The target is a bacterial molybdopterin synthase sulfur carrier subunit: MKITVKLFATLREGRGKIIEMECKEGKKIREILHDLKIEEKEVAILLKNGISSKMDVVPSCGDYLSIFPPVGGG

The starting design is an 86-residue minibinder: NEEPDIGISPAEFQRQAAELDGMLDDLEEAIAGDKRLRRLLKRVRRKIERRLKKRQLRAALRLMKRMMAFVGGDDSAYAAIMAEIN

This is the structural model for those sequences.
């Protein structure tokens, strides 16, 4: 399963802006974030193909995730 | 009824205001396909910019956090946003 993850603001540090990943079928977004070493508290907005999504969702091949951190350093 | 944030250095204020402006640009791009969210974000951005002109950084950040919660799917944030921008 191939997905694209776009990271914003401080999440880009040490990771880059856009990450293309090969993931096992059935992998949840929460697990994808764990592989990227992104803690759930660091996520203020999670979008899948431009629409808000949840951590327990399993994305499909070709899905595009956008991840924003909280504002104000924390 | 919002008070200016007088305890912050001018340099720190400008750094955080610039961070907030960049986040607003990024968010506008990410929701470009959602007409209703785009319209709301434009109203929110005008209020944030007004608060920044008054040196009200905490109030600007509070409104941005509420808007981000709404975009992220917390529908209960809508009423709080409307109370701040009306």
């Amino acid at each position: 399963m191939k997905i694209t993850v776009k990271l914003f603001a401080t999440l880009r540090e040490g990771r880059g802006k856009i990450i293309e990943m090969e993931c096992k079928e059935g992998k949840k977004i929460r697990e994808i974030l764990h592989d990227l070493k992104i803690e759930e508290k660091e996520v203020a907005i999670l979008l899948k193909n431009g629409i808000s999504s949840k951590m327990d969702v399993v994305p499909s091949c070709g899905d595009y995730l956008s991840i924003f951190p909280p504002v104000g350093g924390g | 009824n919002e008070e200016p944030d007088i305890g912050i250095s001018p340099a720190e204020f400008q750094r955080q205001a610039a961070e907030l402006d960049g986040m607003l640009d990024d968010l506008e791009e990410a929701i470009a396909g959602d007409k209703r969210l785009r319209r709301l974000l434009k109203r929110v951005r005008r209020k944030i910019e007004r608060r920044l002109k008054k040196r009200q950084l905490r109030a600007a950040l509070r409104l941005m956090k509420r808007m981000m919660a709404f975009v992220g799917g917390d529908d209960s944030a809508y009423a709080a946003i409307m109370a701040e921008i009306n």

Two binder helices cover the site. On helix 1, Asp26, Leu27 and Ala30 gather around target Phe68, Met23 meets target Val71, and Glu29 forms a salt bridge with target Lys6. Helix 3 lies across target Ile45 and Val71. All structures and binding outcomes here are predictions from modeled complexes, not measurements. Each mutant is built on the best design so far, called the parent, and compared with it.

The first mutant, D26L, replaces an aspartate that rests against target Phe8 and Phe68. The swap is predicted to weaken binding greatly. No reliable bound arrangement emerges, so there are no new contacts to read. Leucine might seem suited to aromatic neighbors, but the position may need aspartate's charge or polarity.

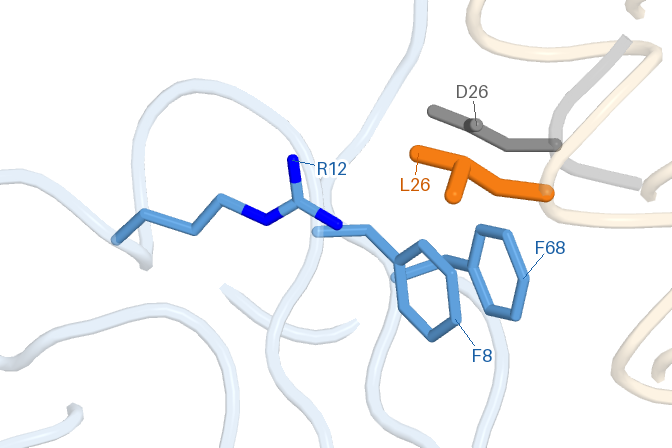
D26L beside target Phe8, Arg12 and Phe68, with the old side chain in gray, the new one in orange and target residues in blue. Throughout, dashed lines are the polar contacts of just the one model drawn; some don't hold up in repeat predictions, and the text doesn't count them.

The next mutant pairs K65R with V71L on helix 3, where Lys65 touches target Val71 and the binder's own Val71 touches target Ile45. With both present, the binder's hold is expected to loosen. Arg65 hydrogen bonds to the backbone of target Val71, and Leu71 keeps the Ile45 contact while its backbone bonds to target Ser52, but binder Glu29 loses its salt bridge. Either swap could be responsible, and the pair is dropped.

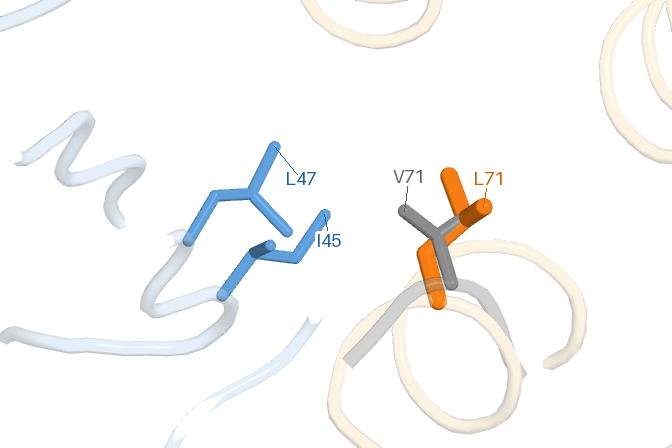
V71L beside target Ile45 and Leu47.

L61I and M68I change two residues that lean on target Val71, with Met68 also reaching target Ile45. With these in place, predicted binding is far weaker than the parent's. Ile61 only grazes the target's tail, while Ile68 contacts target Ala44, Ile45 and Val71. Branching close to the backbone may fit this helix poorly, though the two effects cannot be separated.

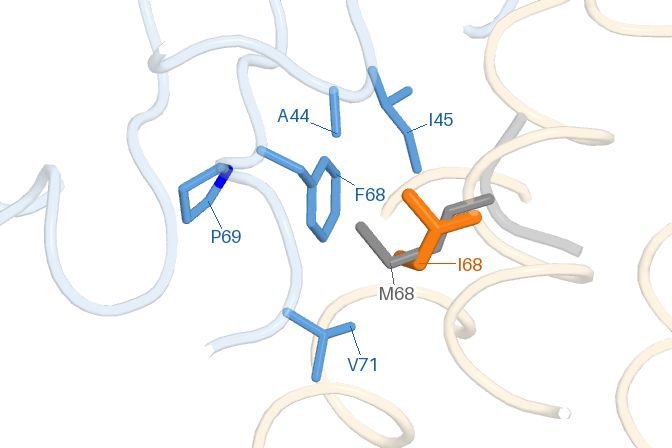
M68I among target Ala44, Ile45, Phe68, Pro69 and Val71.

M68K alters only the methionine that lies against target Ile45 and Val71. Incorporating it sharply reduces computed affinity, and the model finds no convincing way to seat the binder. A positive charge is probably costly to bury between these nonpolar side chains.

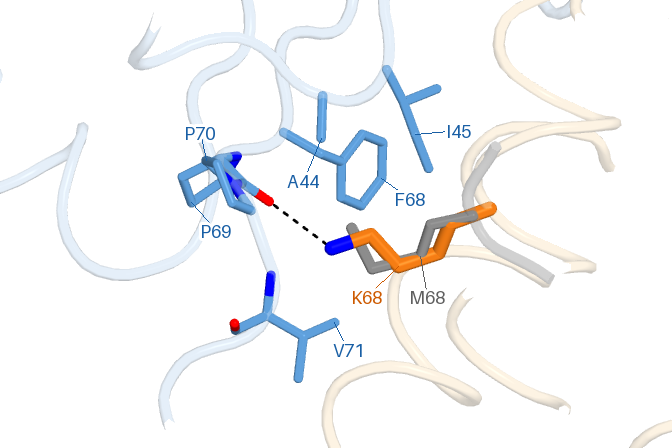
M68K near target Ile45, Phe68, Pro69 and Val71.

K65R now appears alone, replacing the lysine that touches target Val71. It improves predicted binding, and this mutant becomes the parent. Arg65 donates a hydrogen bond to the backbone of target Val71, plausibly helped by the reach of its guanidinium group. This also points to V71L as the likely liability in the earlier pair.

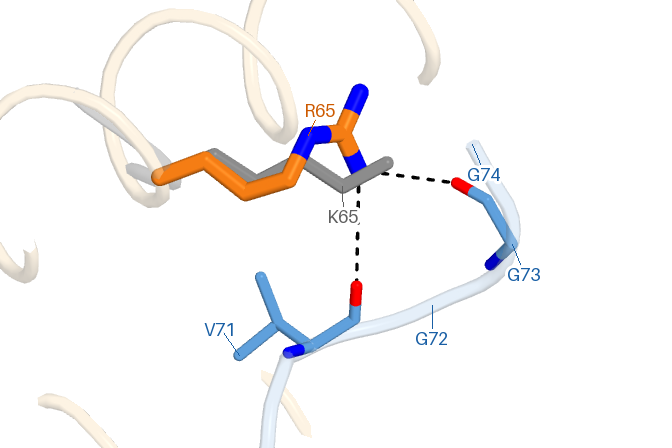
K65R beside target Val71, Gly72, Gly73 and Gly74.

R65I exchanges that hydrogen-bonding arginine for isoleucine. Once the swap is present, the modeled hold loosens greatly. Ile65 sits against target Val71, but its side chain cannot donate a hydrogen bond. A short, branched hydrocarbon seems a poor partner for this glycine-rich tail, which offers mostly backbone.

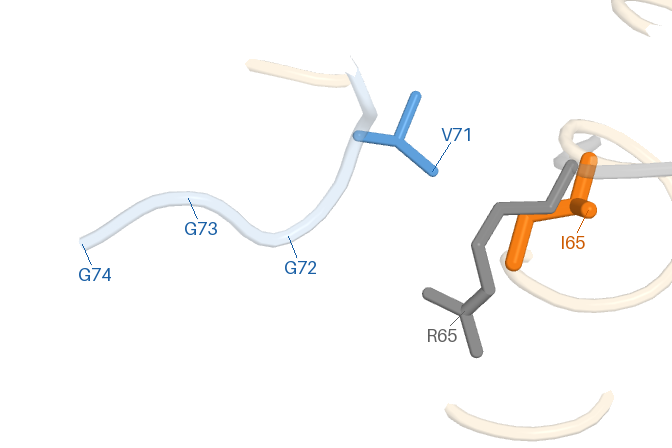
R65I beside target Val71 through Gly74.

M68R returns to the methionine contacting target Ile45 and Val71. With arginine in place, binding is predicted to be much weaker than the parent's. As with lysine, no trustworthy complex results, which strengthens the inference that this spot rejects a long, positively charged side chain.

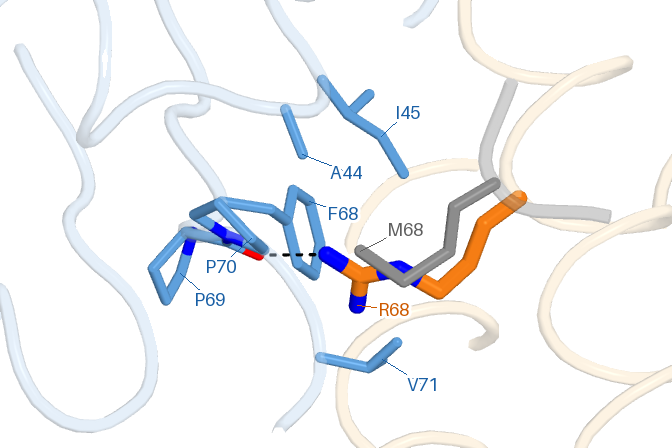
M68R near target Ala44, Ile45, Pro70 and Val71.

L61T shortens a leucine that, in this parent, touches target Val71 and Gly72. Incorporating it leaves predicted affinity about the same, so the parent keeps leucine. Thr61 only brushes target Val71, which picks up a contact from binder Leu20. Close packing at position 61 appears dispensable, casting some suspicion on M68I in the double isoleucine mutant.

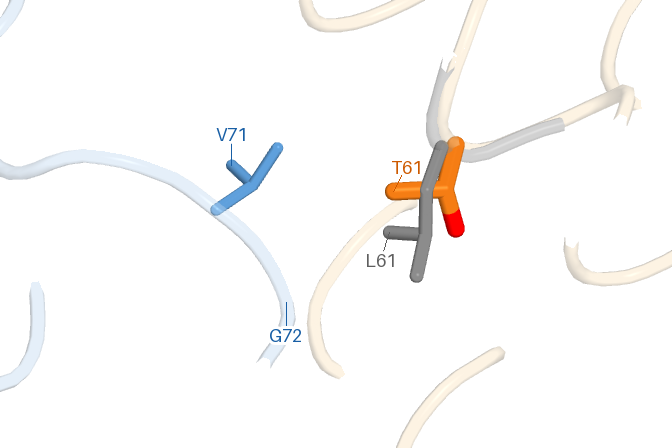
L61T beside target Val71 and Gly72.

M68Q and G72N come together, one helical turn apart. Met68 lies against target Ile45 and Val71, while binder Gly72 scarcely reaches target Ile45 and Ser52. The pair improves predicted binding and joins K65R in the parent. Gln68 contacts target Ala44, Ile45 and Val71 and hydrogen bonds to the backbone of target Pro69 and Val71. Asn72 fits against target Ala44 and Ile45 and bonds to the backbone of Ala44 and Leu46. Binder Arg65 gives up its hydrogen bond. Neutral amides probably suit this patch because they satisfy backbone groups without burying a charge, although neither swap can be credited alone.

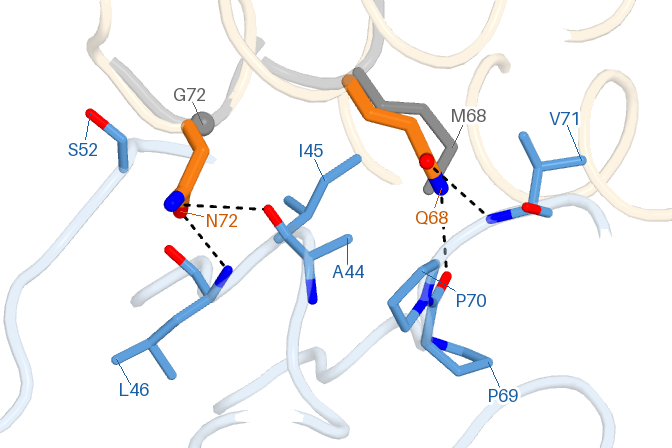
M68Q and G72N with target Ala44, Ile45, Leu46, Pro69 and Val71.

V71W enlarges the binder valine that rests on target Ile45. With tryptophan present, the binder's hold is expected to loosen markedly. Trp71 touches target Ile45, Leu47 and Ser52 and hydrogen bonds to the serine, but neighboring Asn72 loses its contact with target Ile45 and its bond to target Leu46. The bulk likely pushes a useful neighbor out of place, and it echoes the doubt about leucine here.

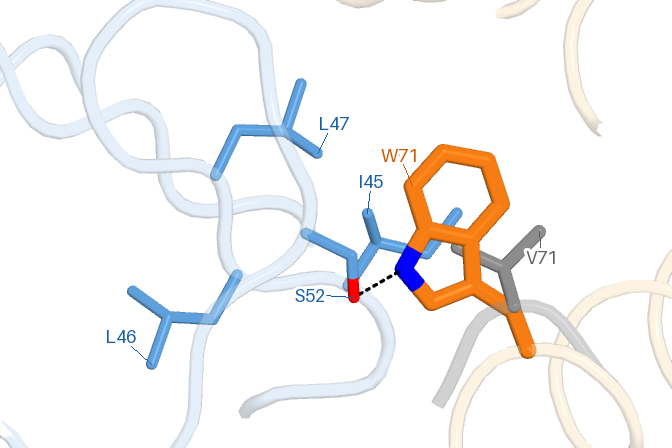
V71W near target Ile45, Leu46, Leu47 and Ser52, with the old binder laid onto the new pose.

D26W puts an aromatic ring where aspartate meets target Phe8 and Phe68. With it in place, computed binding is far weaker than the parent's. Trp26 retains both contacts and also touches target Ala9 and Arg12. Covering more surface apparently cannot replace a small acidic group near that arginine.

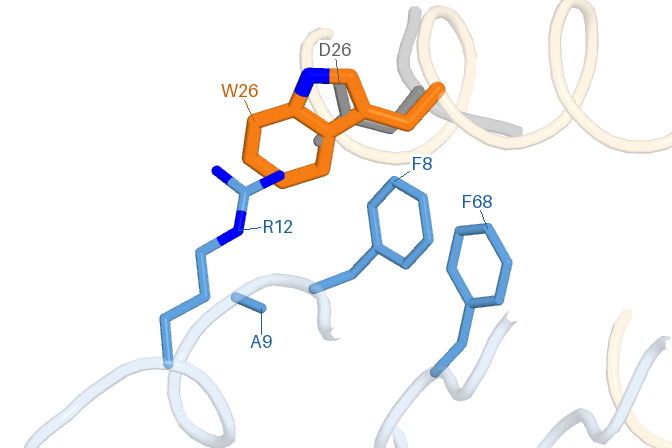
D26W among target Phe8, Ala9, Arg12 and Phe68.

R65G removes a side chain that now simply lies against target Val71. Incorporating it reduces predicted affinity. Gly65 hardly reaches the valine, so arginine seems useful even without its hydrogen bond. Glycine may also make the helix less stable.

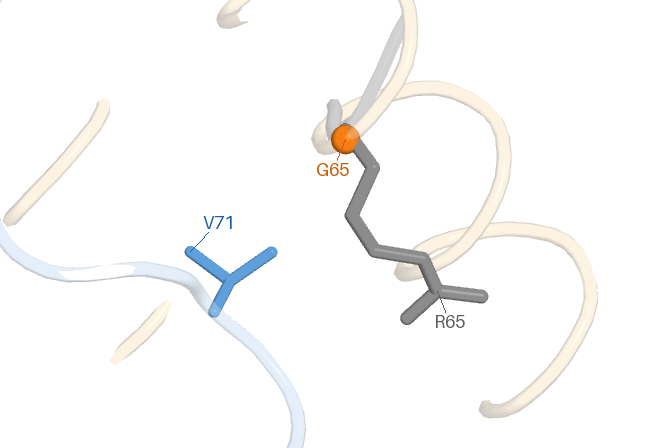
R65G beside target Val71.

R65Y replaces the same arginine, next to target Val71, with tyrosine. The swap weakens modeled binding severely. Tyr65 still touches the valine, while binder Leu61 loses contact with target Gly72. These small changes do not explain so large a drop, though a rigid ring may adapt to the tail less well than a flexible chain.

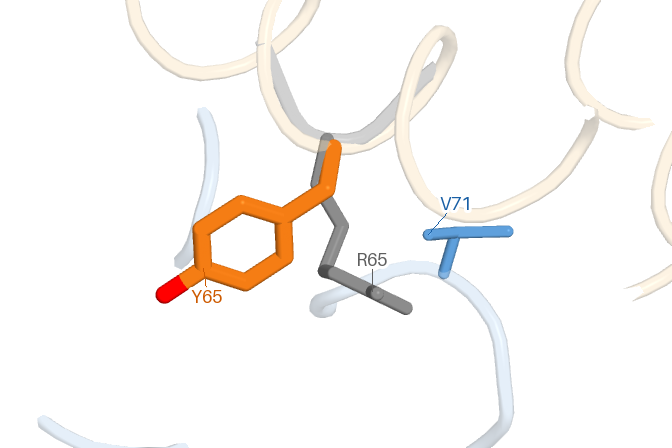
R65Y beside target Val71.

I6V trims a binder loop residue that has no lasting contact with the target. With this swap present, the binder's grip is expected to hold about steady. Val6 also stays clear of the target, which probably explains the indifference, and the parent is unchanged.

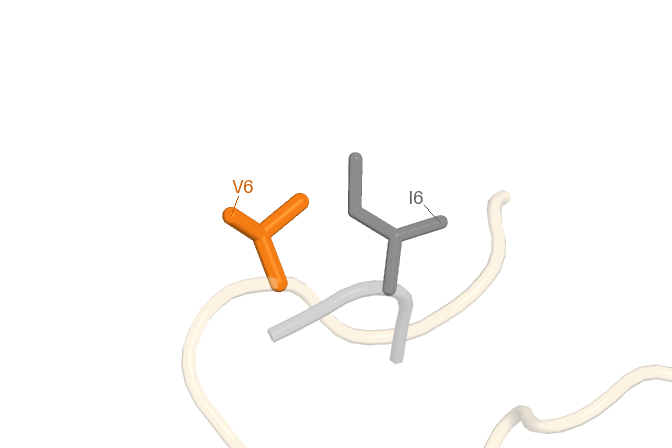
I6V, with no target residue close enough to draw.

I31R changes a helix 1 isoleucine that only skims target Leu47. With it in place, predicted binding is weaker than the parent's. Arg31 lies along Leu47 and hydrogen bonds to the backbone of target Gly50, and binder Leu20 reaches target Val71, but binder Asp26 loses touch with target Phe68. The new contacts may come at the price of shifting helix 1.

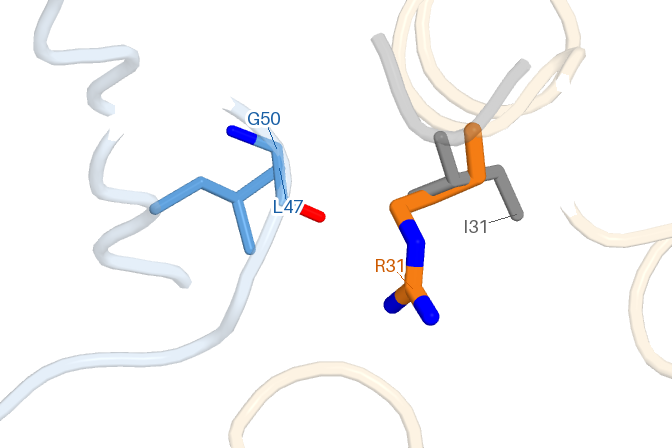
I31R beside target Leu47 and Gly50.

A30L extends an alanine that touches target Phe68. Incorporating it boosts predicted affinity, and the swap is carried into the parent. Leu30 spans target Phe8, Ile45, Leu47 and Phe68, apparently filling hydrophobic space over the strands that alanine leaves empty. Its neighbors adjust as well. Binder Asp26 trades its contact with target Phe8 for a salt bridge to Arg12 and a hydrogen bond to the Ala9 backbone, and binder Met23 reaches target Phe68. Binder Leu27 and Leu61 let go of target Ile45 and Gly72, respectively.

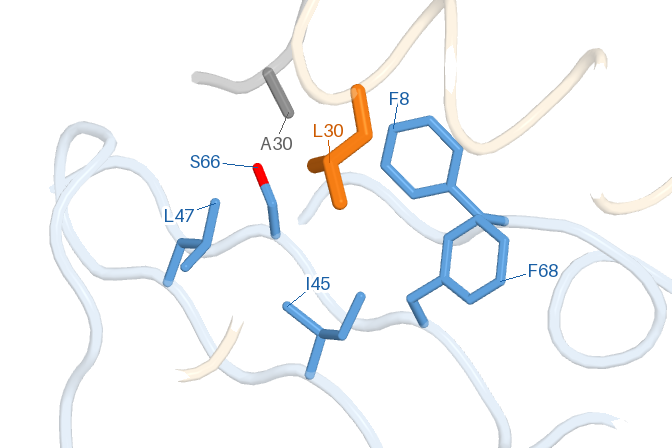
A30L among target Phe8, Ile45, Leu47, Ser66 and Phe68.

D26V replaces the aspartate that now engages target Ala9, Arg12 and Phe68. It is predicted to weaken binding drastically, and the binder cannot be placed with confidence. Valine's side chain can form neither the salt bridge nor the hydrogen bond. Since hydrophobic replacements of several sizes all fare badly, the carboxylate is probably what matters.

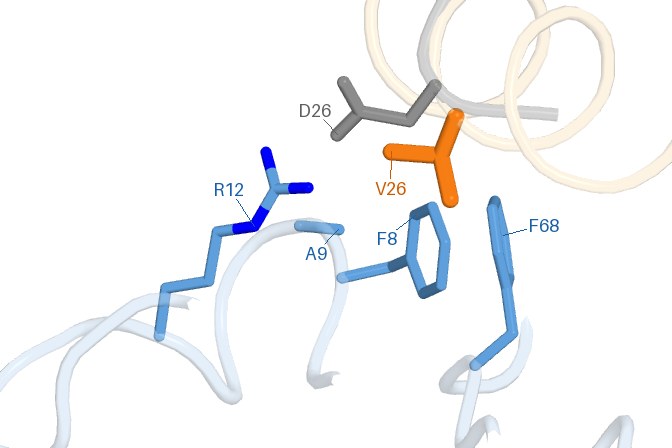
D26V laid onto the earlier design's pose, near target Phe8, Ala9, Arg12 and Phe68.

M23Q changes a methionine nestled among target Ala9, Phe68, Pro69 and Val71. With glutamine present, the binder's hold is expected to loosen greatly. There is no dependable complex to inspect, but an amide may lack hydrogen-bond partners in this largely nonpolar niche. At binder position 68, by contrast, the same exchange finds backbone groups within reach.

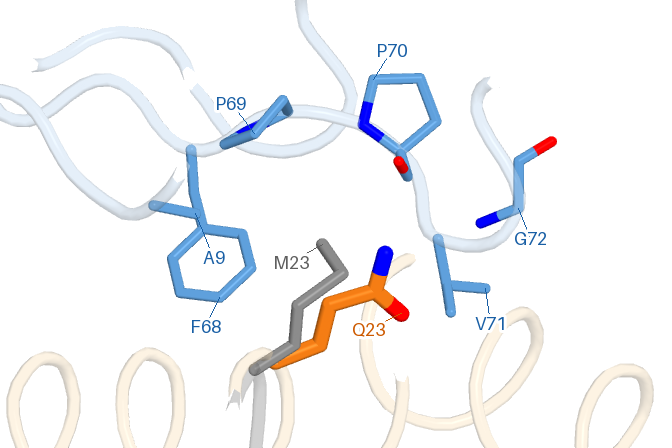
M23Q laid onto the earlier design's pose, near target Ala9, Phe68, Pro69 and Val71.

R51Y alters a helix 2 arginine that makes no persistent target contact. With it in place, computed binding is about the same as the parent's. Tyr51 does not engage the target either, so the position likely contributes little, and the swap is not kept.

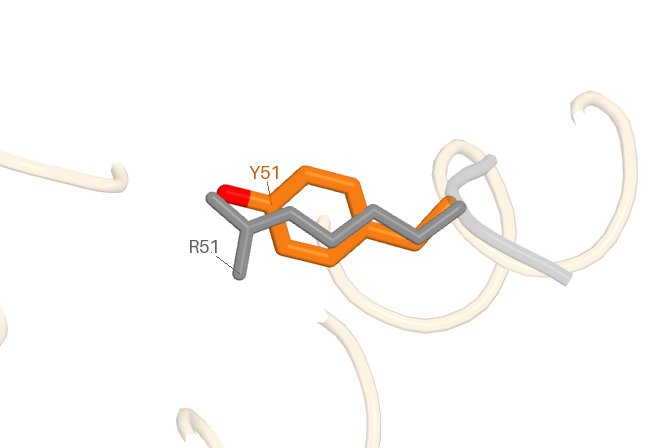
R51Y, with no target residue near enough to show.

The best design overall carries A30L, K65R, M68Q and G72N. Its interface is modeled with confidence, and it is predicted to bind far better than the start.

Its sequence is: NEEPDIGISPAEFQRQAAELDGMLDDLEELIAGDKRLRRLLKRVRRKIERRLKKRQLRAALRLMRRMQAFVNGDDSAYAAIMAEIN

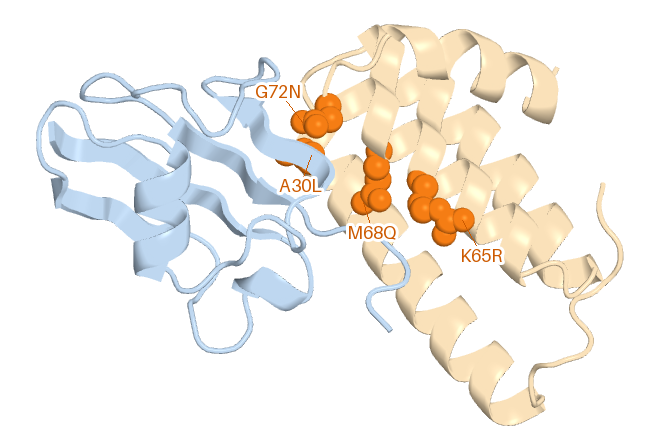
The whole final complex, with the target in pale blue, the binder in pale orange and side chains that differ from the start as orange spheres.

Against this target, the predictions favor a hydrophobic center bordered by well-placed polar groups. On binder helix 1, that means methionine at 23 against target Phe68, Pro69 and Val71, and leucine at 30 over target Phe8, Ile45, Leu47 and Phe68. Aspartate is preferred at 26, where it pairs with target Arg12 and the Ala9 backbone. Binder Glu29 adds salt bridges to target Lys6 and Arg12, and binder Leu27 and Met64 add packing, though no mutant tests these three.

On helix 3, the predictions favor neutral amides together at 68 and 72 to hydrogen bond with the target's backbone, a compact valine at 71, and a long, flexible arginine at 65. Position 61 tolerates threonine, and the swaps away from the interface change little. The models disfavor hydrophobic residues at 26, glutamine at 23, arginine at 31, positive charge at 68, extra bulk at 71, and short or aromatic replacements at 65. They also caution against gaining a new contact at the expense of one that a neighbor already makes.